The target is the DNA-binding transcriptional repressor MarR, from the Bacteroidota/Chlorobiota group.

Target sequence: MFSMKTSENIISDYFSNLEFTLKSYKKHLSSIFDKSSILITPDQWQVLDIIVNHKDIKYSEIAVISGKDIASVNRIIDLLNQKGYVSRQTDPNNRRRVILGVSNDGVKIHKRAGELINIESKKLLDGFKEKRIIKAGKDV

Starting minibinder: HRLAELKAIKAALQDELAGTIDQIKFFEDVLELAAGVEDPPDDKERVKFAKTMLAGFKLSKKQLNQIIGIVEDQMAQV

Folding the sequences together gives this model.
Amino acid sequence: MFSMKTSENIISDYFSNLEFTLKSYKKHLSSIFDKSSILITPDQWQVLDIIVNHKDIKYSEIAVISGKDIASVNRIIDLLNQKGYVSRQTDPNNRRRVILGVSNDGVKIHKRAGELINIESKKLLDGFKEKRIIKAGKDV
Amino acid sequence: HRLAELKAIKAALQDELAGTIDQIKFFEDVLELAAGVEDPPDDKERVKFAKTMLAGFKLSKKQLNQIIGIVEDQMAQV
């Protein structure tokens, strides 16, 4: 009875460790974005990516795909709109529905950030390989 | 039913474990390559990131093995 907490702690600790590891990765991506003057966060890029890839997507669908609550999705879309990356229009056939669009600047920032994310793993390895080659050439 | 469900859970956990082991190998390679270079600020940041990720995945590996053991114990009771 009282020892059941040990098994529950293992599962809870596993998910806590996954969360910590993911936060460390997002912190690293944010550093990369900052160095390239990309002024959105990884979470903001994730939401933008979903809008780019899904025509006529609803806020609730973005929440499901991203794993974020509706309040967080709303705040991120507001920020993307304020930055000029995402537009919002009321559906003329349903006033409760919002139609989301991506501006030309939104497409550009989405592409630039996505390229950095896709090649970061290669940059981790290649950066150190190049520095080792230069060092070896000096020591001949 | 119950044994088949436990086998499916174990298989999914083993897939996660394999992916975790692949991530450990990747960051071990990063750190091995970094060991022979000068330590400028950008290299320090990337080394620190790699060490943090490696520690996280090594802990995940340990935890997954413990969870798989619990599932295996339940399978033995069916």

Every structure and binding effect described here is a computed prediction, not a measurement.

## Variant 1: G56->N

G56->N, in the binder's second helix, leaves predicted affinity about where it was. The backbone still hydrogen-bonds to target N17, and the new side chain reaches target T21, but binder M53 loses touch with target Y25. The two changes may offset each other. The starting design remains the parent.

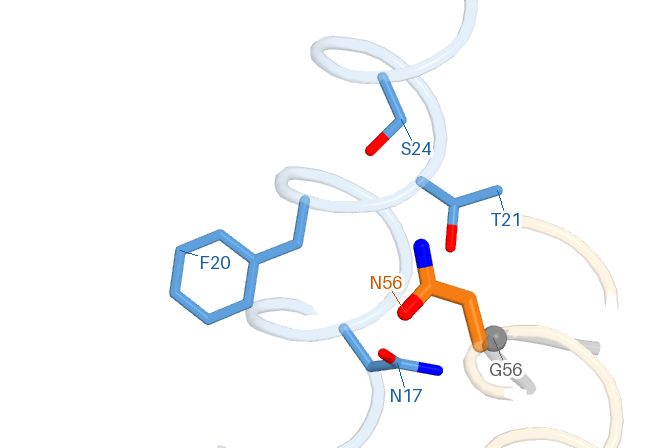
G56->N near target N17, F20, T21 and S24, with the old side chain gray, the new one orange and target residues blue. Each close-up shows one of several predicted models, with close polar atoms joined by dashes; some don't hold up in repeat predictions, and the text doesn't count them.

## Variant 2: E16->A and R46->F

Together, E16->A and R46->F bring a large predicted loss. In the parent, E16 in the first helix only grazes target Y14, while R46 in the second lies against target L124 and F128. The variant cannot be placed reliably on the target, so there are no new contacts to interpret. Replacing the more engaged, flexible arginine with a rigid ring is the likelier cause, though untested alone. Both are dropped.

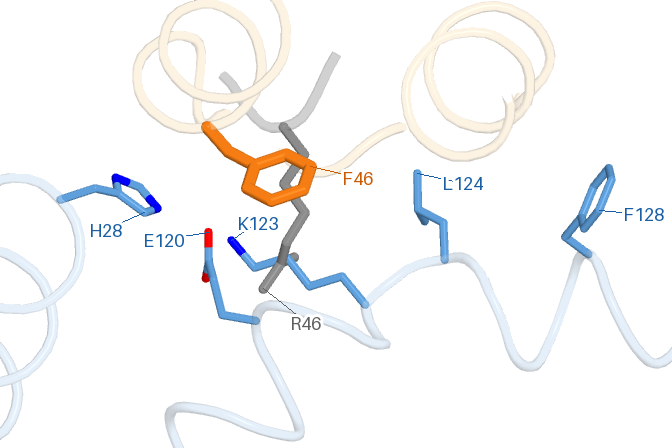
R46->F amid target H28, E120, K123, L124 and F128.

## Variant 3: F57->M

Predicted affinity is lower with F57->M. The phenylalanine, in the second helix, rests against target T21, whereas methionine finds no lasting contact. Farther off, binder V37 comes away from target F128. The ring probably offers a firm surface that a flexible chain cannot reproduce, and F57 stays.

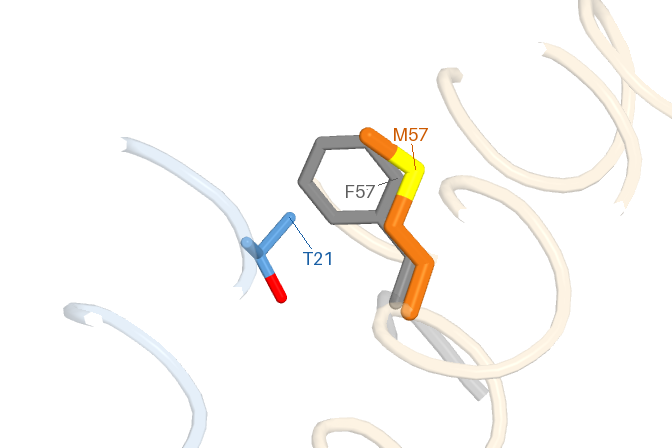
F57->M beside target T21.

## Variant 4: Q66->E

Q66->E makes no real difference to predicted affinity. Late in the second helix, glutamine just brushes target I10. The similarly sized glutamate sits against it more fully, though isoleucine offers its charge no partner. Elsewhere, binder E45 loses its hydrogen bond to target S31. The parent is unchanged.

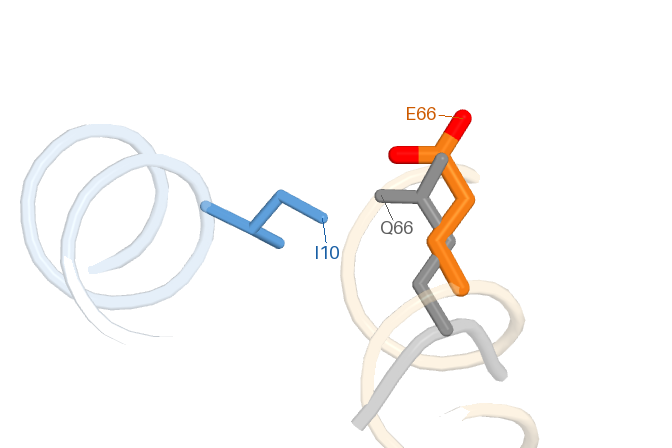
Q66->E next to target I10.

## Variant 5: L33->T

L33->T gives a predicted loss. Near the end of the first helix, leucine leans on target K129 and makes a backbone hydrogen bond to target R132; threonine holds neither. The damage spreads, as binder F26, V30 and E32 lose contacts with target S121, L125 and R132, respectively, although binder R46 picks up target K123. A short, polar, beta-branched residue seems unable to seat this end of the helix. Leucine is retained.

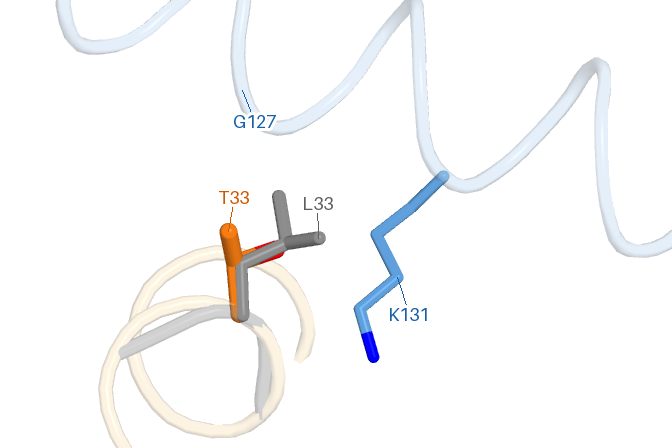
L33->T with target G127 and K131, the old binder superimposed on the new pose.

## Variant 6: Q14->E and F49->Y

The pair Q14->E and F49->Y yields a predicted gain. Binder position 14, in the first helix, has no persistent target contact with either residue. In the second helix, Y49 keeps the phenylalanine's contacts with target H28 and L124 and trades target Y25 for S24, whose polar side chain may suit a ring bearing a hydroxyl.

Binder V30 also gains target L124. On the other side of the ledger, binder V37 leaves target F128, binder E45 loses its bonds to target S31 and K35, and binder R46 nears the like charges of target K35 and K131. This variant cannot apportion the credit, and both substitutions pass into the new parent.

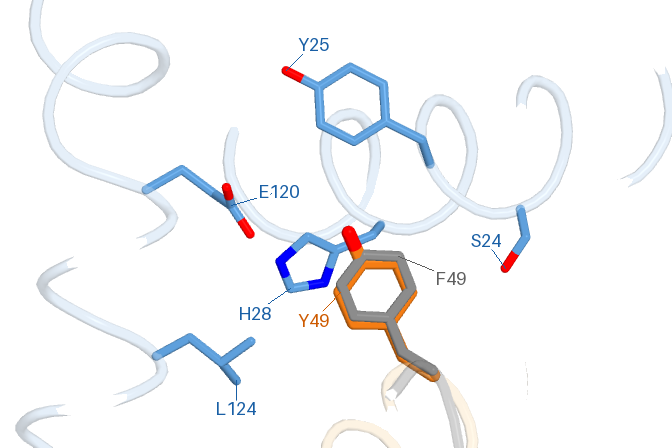
F49->Y among target S24, Y25, H28, E120 and L124.

## Variant 7: L33->G and Y49->F

Predicted affinity falls steeply when L33->G is combined with Y49->F. Leucine was nestled against target L125 and K129, and glycine only skims target F128, K129 and R132. Ring 49 shifts from target S24 back to Y25, and binder F26 and D43 lose contacts. New salt bridges from binder E45 to target K35 and binder R46 to target E120 do not compensate. Glycine removes a hydrophobic side chain and may loosen the helix, but either substitution could be responsible. Neither is kept.

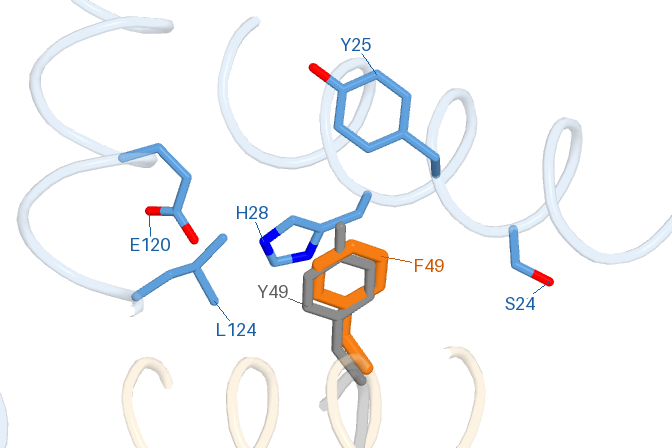
Y49->F with target S24, Y25, H28, E120 and L124.

## Variant 8: A35->D

With A35->D, in the loop between the binder's helices, predicted affinity is higher. Alanine has no stable contact, while aspartate makes a backbone hydrogen bond to target R132. No salt bridge appears, so the side chain may help by shaping the turn or by complementing the generally positive surface nearby. This variant becomes the parent.

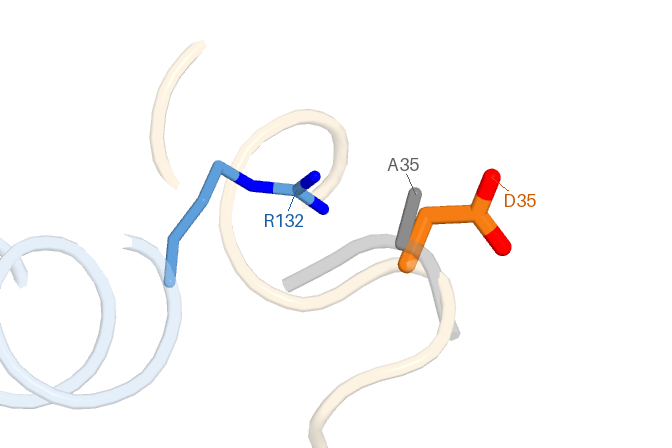
A35->D beside target R132.

## Variant 9: D35->E and Q63->I

A large predicted loss follows from D35->E with Q63->I. Glutamate preserves the loop's backbone hydrogen bond to target R132. In the second helix, isoleucine keeps the glutamine's contact with target Y14 and adds target I10 and D13, so the contacts do not explain the result. A nonpolar group beside target D13 could be costly, as could a longer acid in the turn. The parent keeps D35 and Q63.

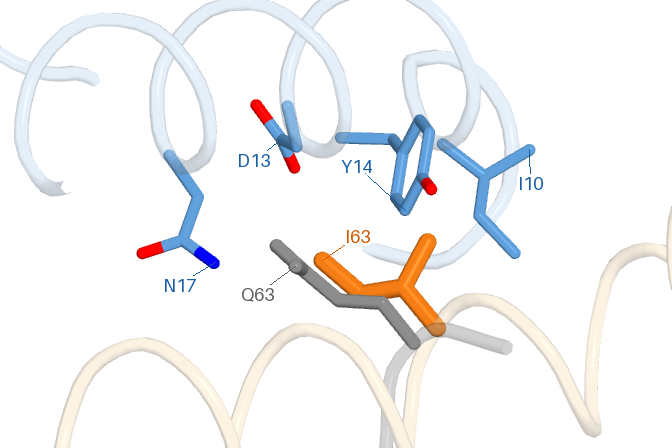
Q63->I near target I10, D13, Y14 and N17.

## Variant 10: L33->I and Q66->N

L33->I and Q66->N leave predicted affinity far lower. Isoleucine still meets target F128 and K129 but gives up the leucine's contact with target L125 and its backbone hydrogen bond to target R132. In the adjoining loop, binder D35 and V37 lose their hold on target R132 and K135. The shorter N66 no longer reaches target I10. Branching near the backbone may suit position 33 poorly, as with threonine, though the two substitutions cannot be separated. Both are discarded.

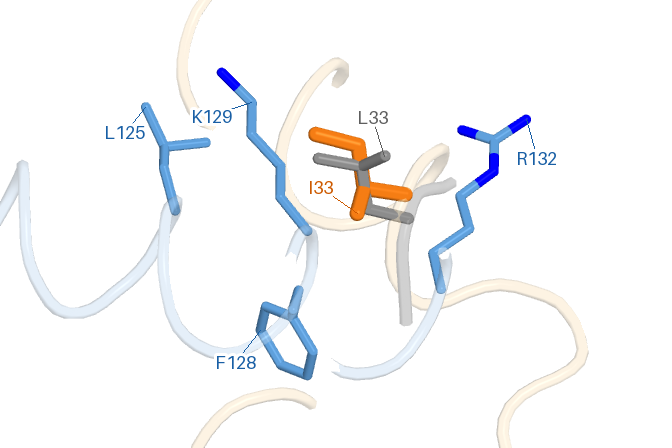
L33->I with target L125, F128, K129 and R132.

## Variant 11: Y49->F

On its own, Y49->F produces a large predicted loss. Both rings contact target Y25, H28 and L124, so the partners give no explanation. Yet the only chemical difference is the hydroxyl, which evidently matters to the prediction even without an identified hydrogen bond. This suggests that tyrosine contributed to the gain in variant 6, and it stays.

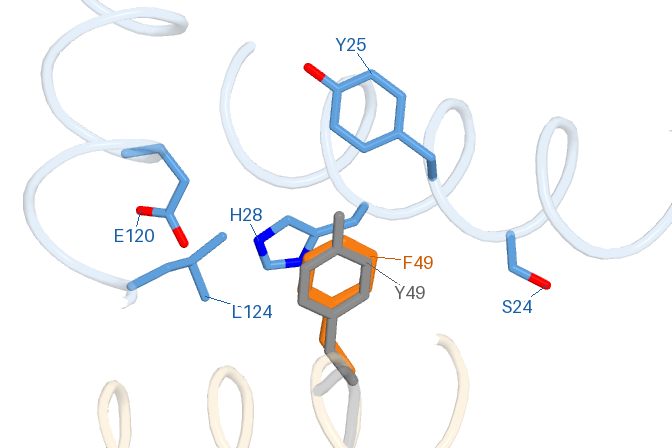
Y49->F surrounded by target S24, Y25, H28, E120 and L124.

## Variant 12: L59->K

Predicted affinity is essentially unchanged by L59->K. Both residues lie against target N17 from the second helix, probably because lysine's aliphatic stem can stand in for leucine while its charge stays in solvent. The parent keeps L59.

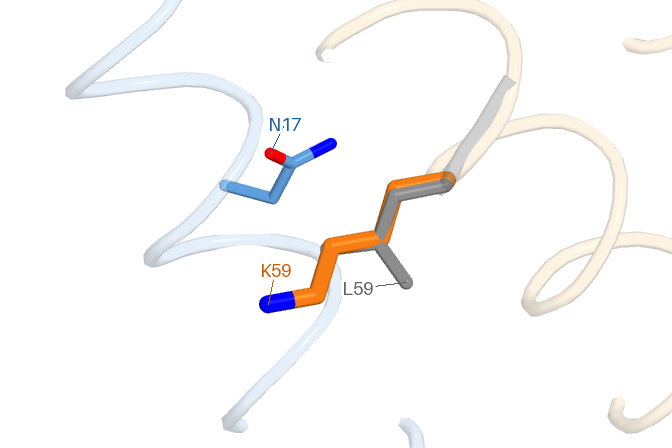
L59->K next to target N17.

## Variant 13: P40->E

P40->E, in the loop, registers a predicted gain. Proline and glutamate alike make only glancing contact with target K131, so no new interaction accounts for it. An extra negative charge near this basic stretch could help, as could freeing the backbone from proline's ring. The substitution is carried forward in a new parent.

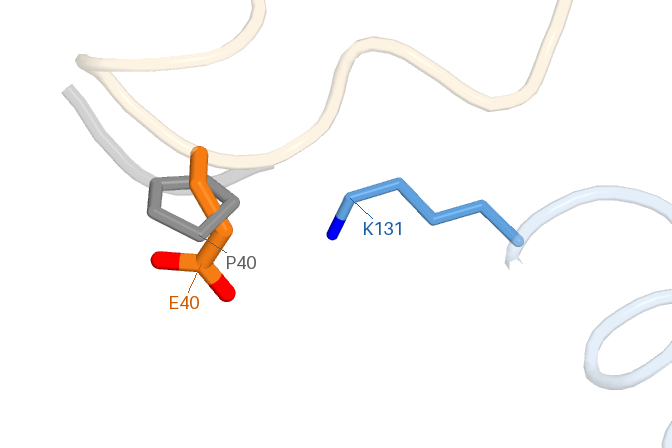
P40->E near target K131.

## Variant 14: Y49->F

In this parent, Y49->F lowers predicted affinity sharply. Phenylalanine holds target Y25, H28 and L124 but lacks the tyrosine's contact with target S24, and binder T52 slips off target F20. The hydroxyl may help position this part of the helix, although the loss in variant 11 came without these contact changes. Y49 is retained.

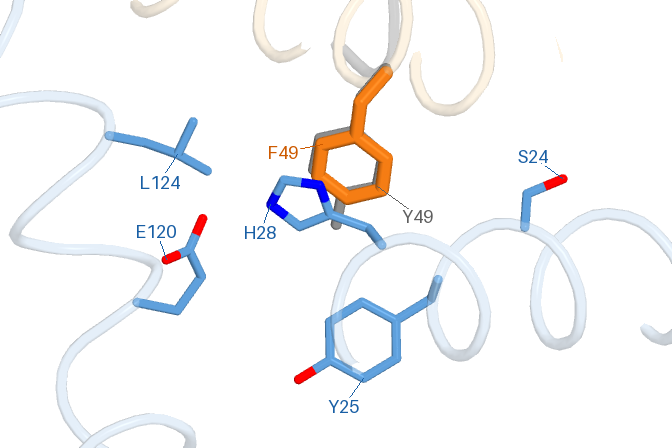
Y49->F alongside target S24, Y25, H28, E120 and L124.

## Variant 15: G56->N

G56->N is about neutral for predicted affinity in this background. The backbone hydrogen bond to target N17 persists, asparagine reaches target F20 and T21, and binder E45 regains its hydrogen bond to target S31. However, binder T52 and M53 part from target F20 and Y25. The added side chain appears to gain contact at its neighbors' expense, and the parent stands.

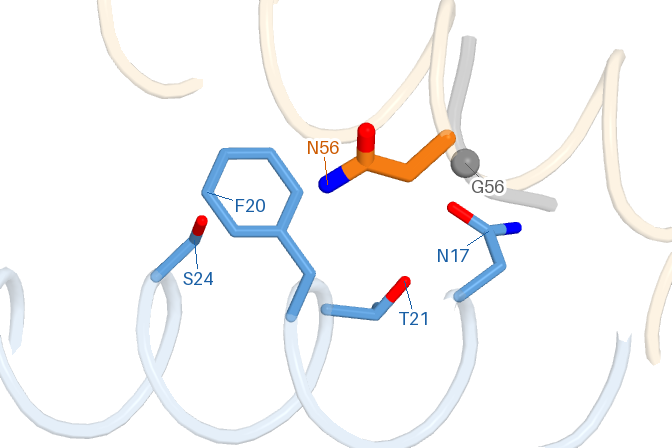
G56->N facing target N17, F20, T21 and S24.

## Variant 16: A4->E

Neither a predicted gain nor a loss comes from A4->E. Both residues sit clear of the target at the start of the first helix. Added negative charge is thus not useful everywhere, and its placement probably matters. The substitution is not adopted.

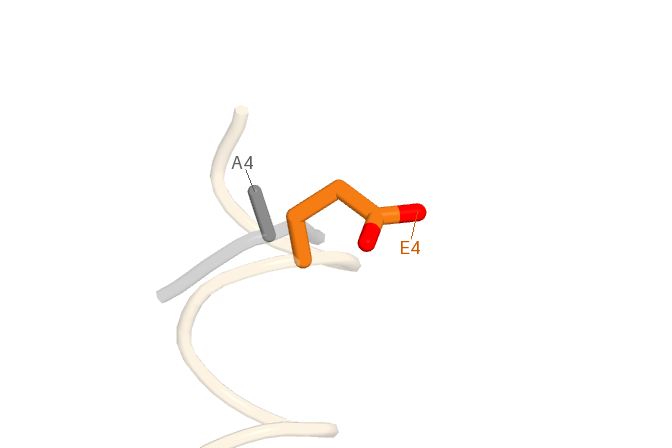
A4->E, with no target residue close enough to be drawn.

## Variant 17: E16->L and V37->Y

For E16->L with V37->Y, predicted affinity is lower. Binder position 16 remains only marginally in touch with target Y14. In the loop, tyrosine keeps the valine's contacts with target K131 and K135 and adds R132, but binder D35 and G36 lose their backbone hydrogen bonds to target R132 and K135. The bulky ring may displace the loop, though a cost from L16 cannot be excluded. Neither substitution is kept.

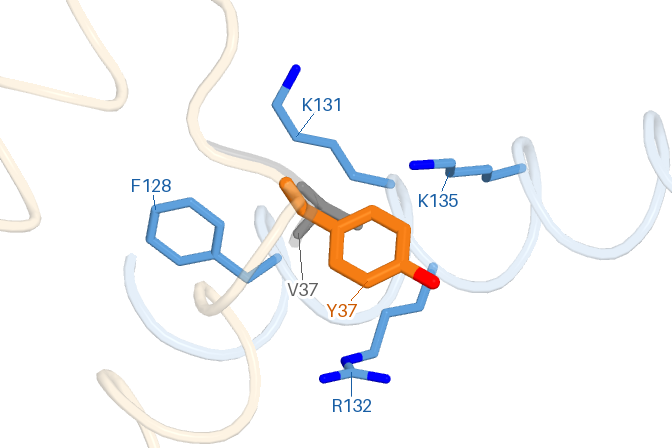
V37->Y among target F128, K131, R132 and K135.

## Variant 18: G56->I

The result of G56->I is a predicted loss. Like asparagine, isoleucine keeps the backbone hydrogen bond to target N17 and reaches target F20 and T21. Here, though, binder Y49 loses target S24 and Y25, and binder T52 loses target F20. A rigid, branched side chain may wedge the helix away where asparagine can be accommodated. Glycine stays.

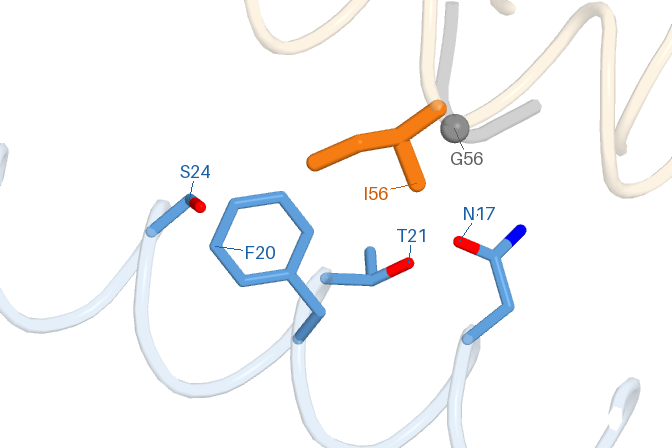
G56->I against target N17, F20, T21 and S24.

## What the target asks of a binder

The best design is variant 13, which carries Q14->E, A35->D, P40->E and F49->Y. Its interface is modelled with confidence, and its predicted affinity is far higher than that of the starting design.

Final sequence: HRLAELKAIKAALEDELAGTIDQIKFFEDVLELADGVEDEPDDKERVKYAKTMLAGFKLSKKQLNQIIGIVEDQMAQV

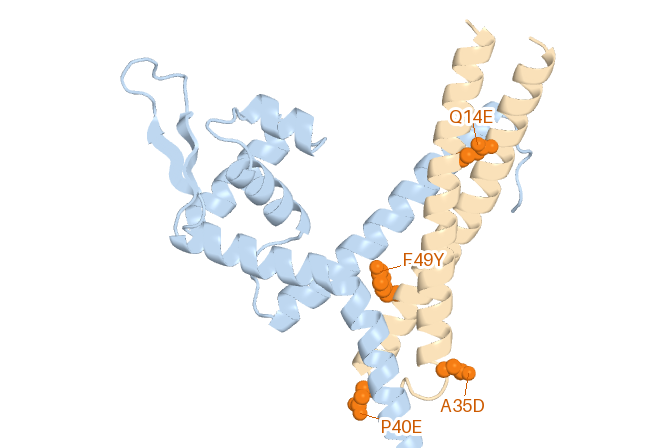
The whole final complex, with the target pale blue, the binder pale orange and side chains that differ from the start as orange spheres.

The predictions favor hydrophobic side chains at binder F26, V30, L33 and A34, covering the patch around target L124, L125 and F128. Leucine is the preferred residue among those tried at 33. In the loop they favor the acids D35 and E40 near target K131 and R132, with the backbone free to hydrogen-bond to target R132 and K135. Binder D42, D43 and E45 supply salt bridges to target K35 and K131.

Along the second helix, the clearest preference is for tyrosine at 49, set against target S24, Y25, H28 and L124. Binder R46 lies on target L124 and F128, binder M53 and F57 cover target T21, binder S60 and Q63 hydrogen-bond to target N17 and D13, and binder L64 and I67 cover target Y14. Lysine at binder position 59, asparagine at 56 and glutamate at 4 or 66 are tolerated without predicted benefit.

The predictions disfavor removing the Y49 hydroxyl, or placing threonine at 33, methionine at 57 or isoleucine at 56. They also caution against F46, I63 and Y37 in the binder, though these were tried only in pairs. Extra contacts at one position are no guarantee of a predicted gain, especially when neighboring residues lose theirs.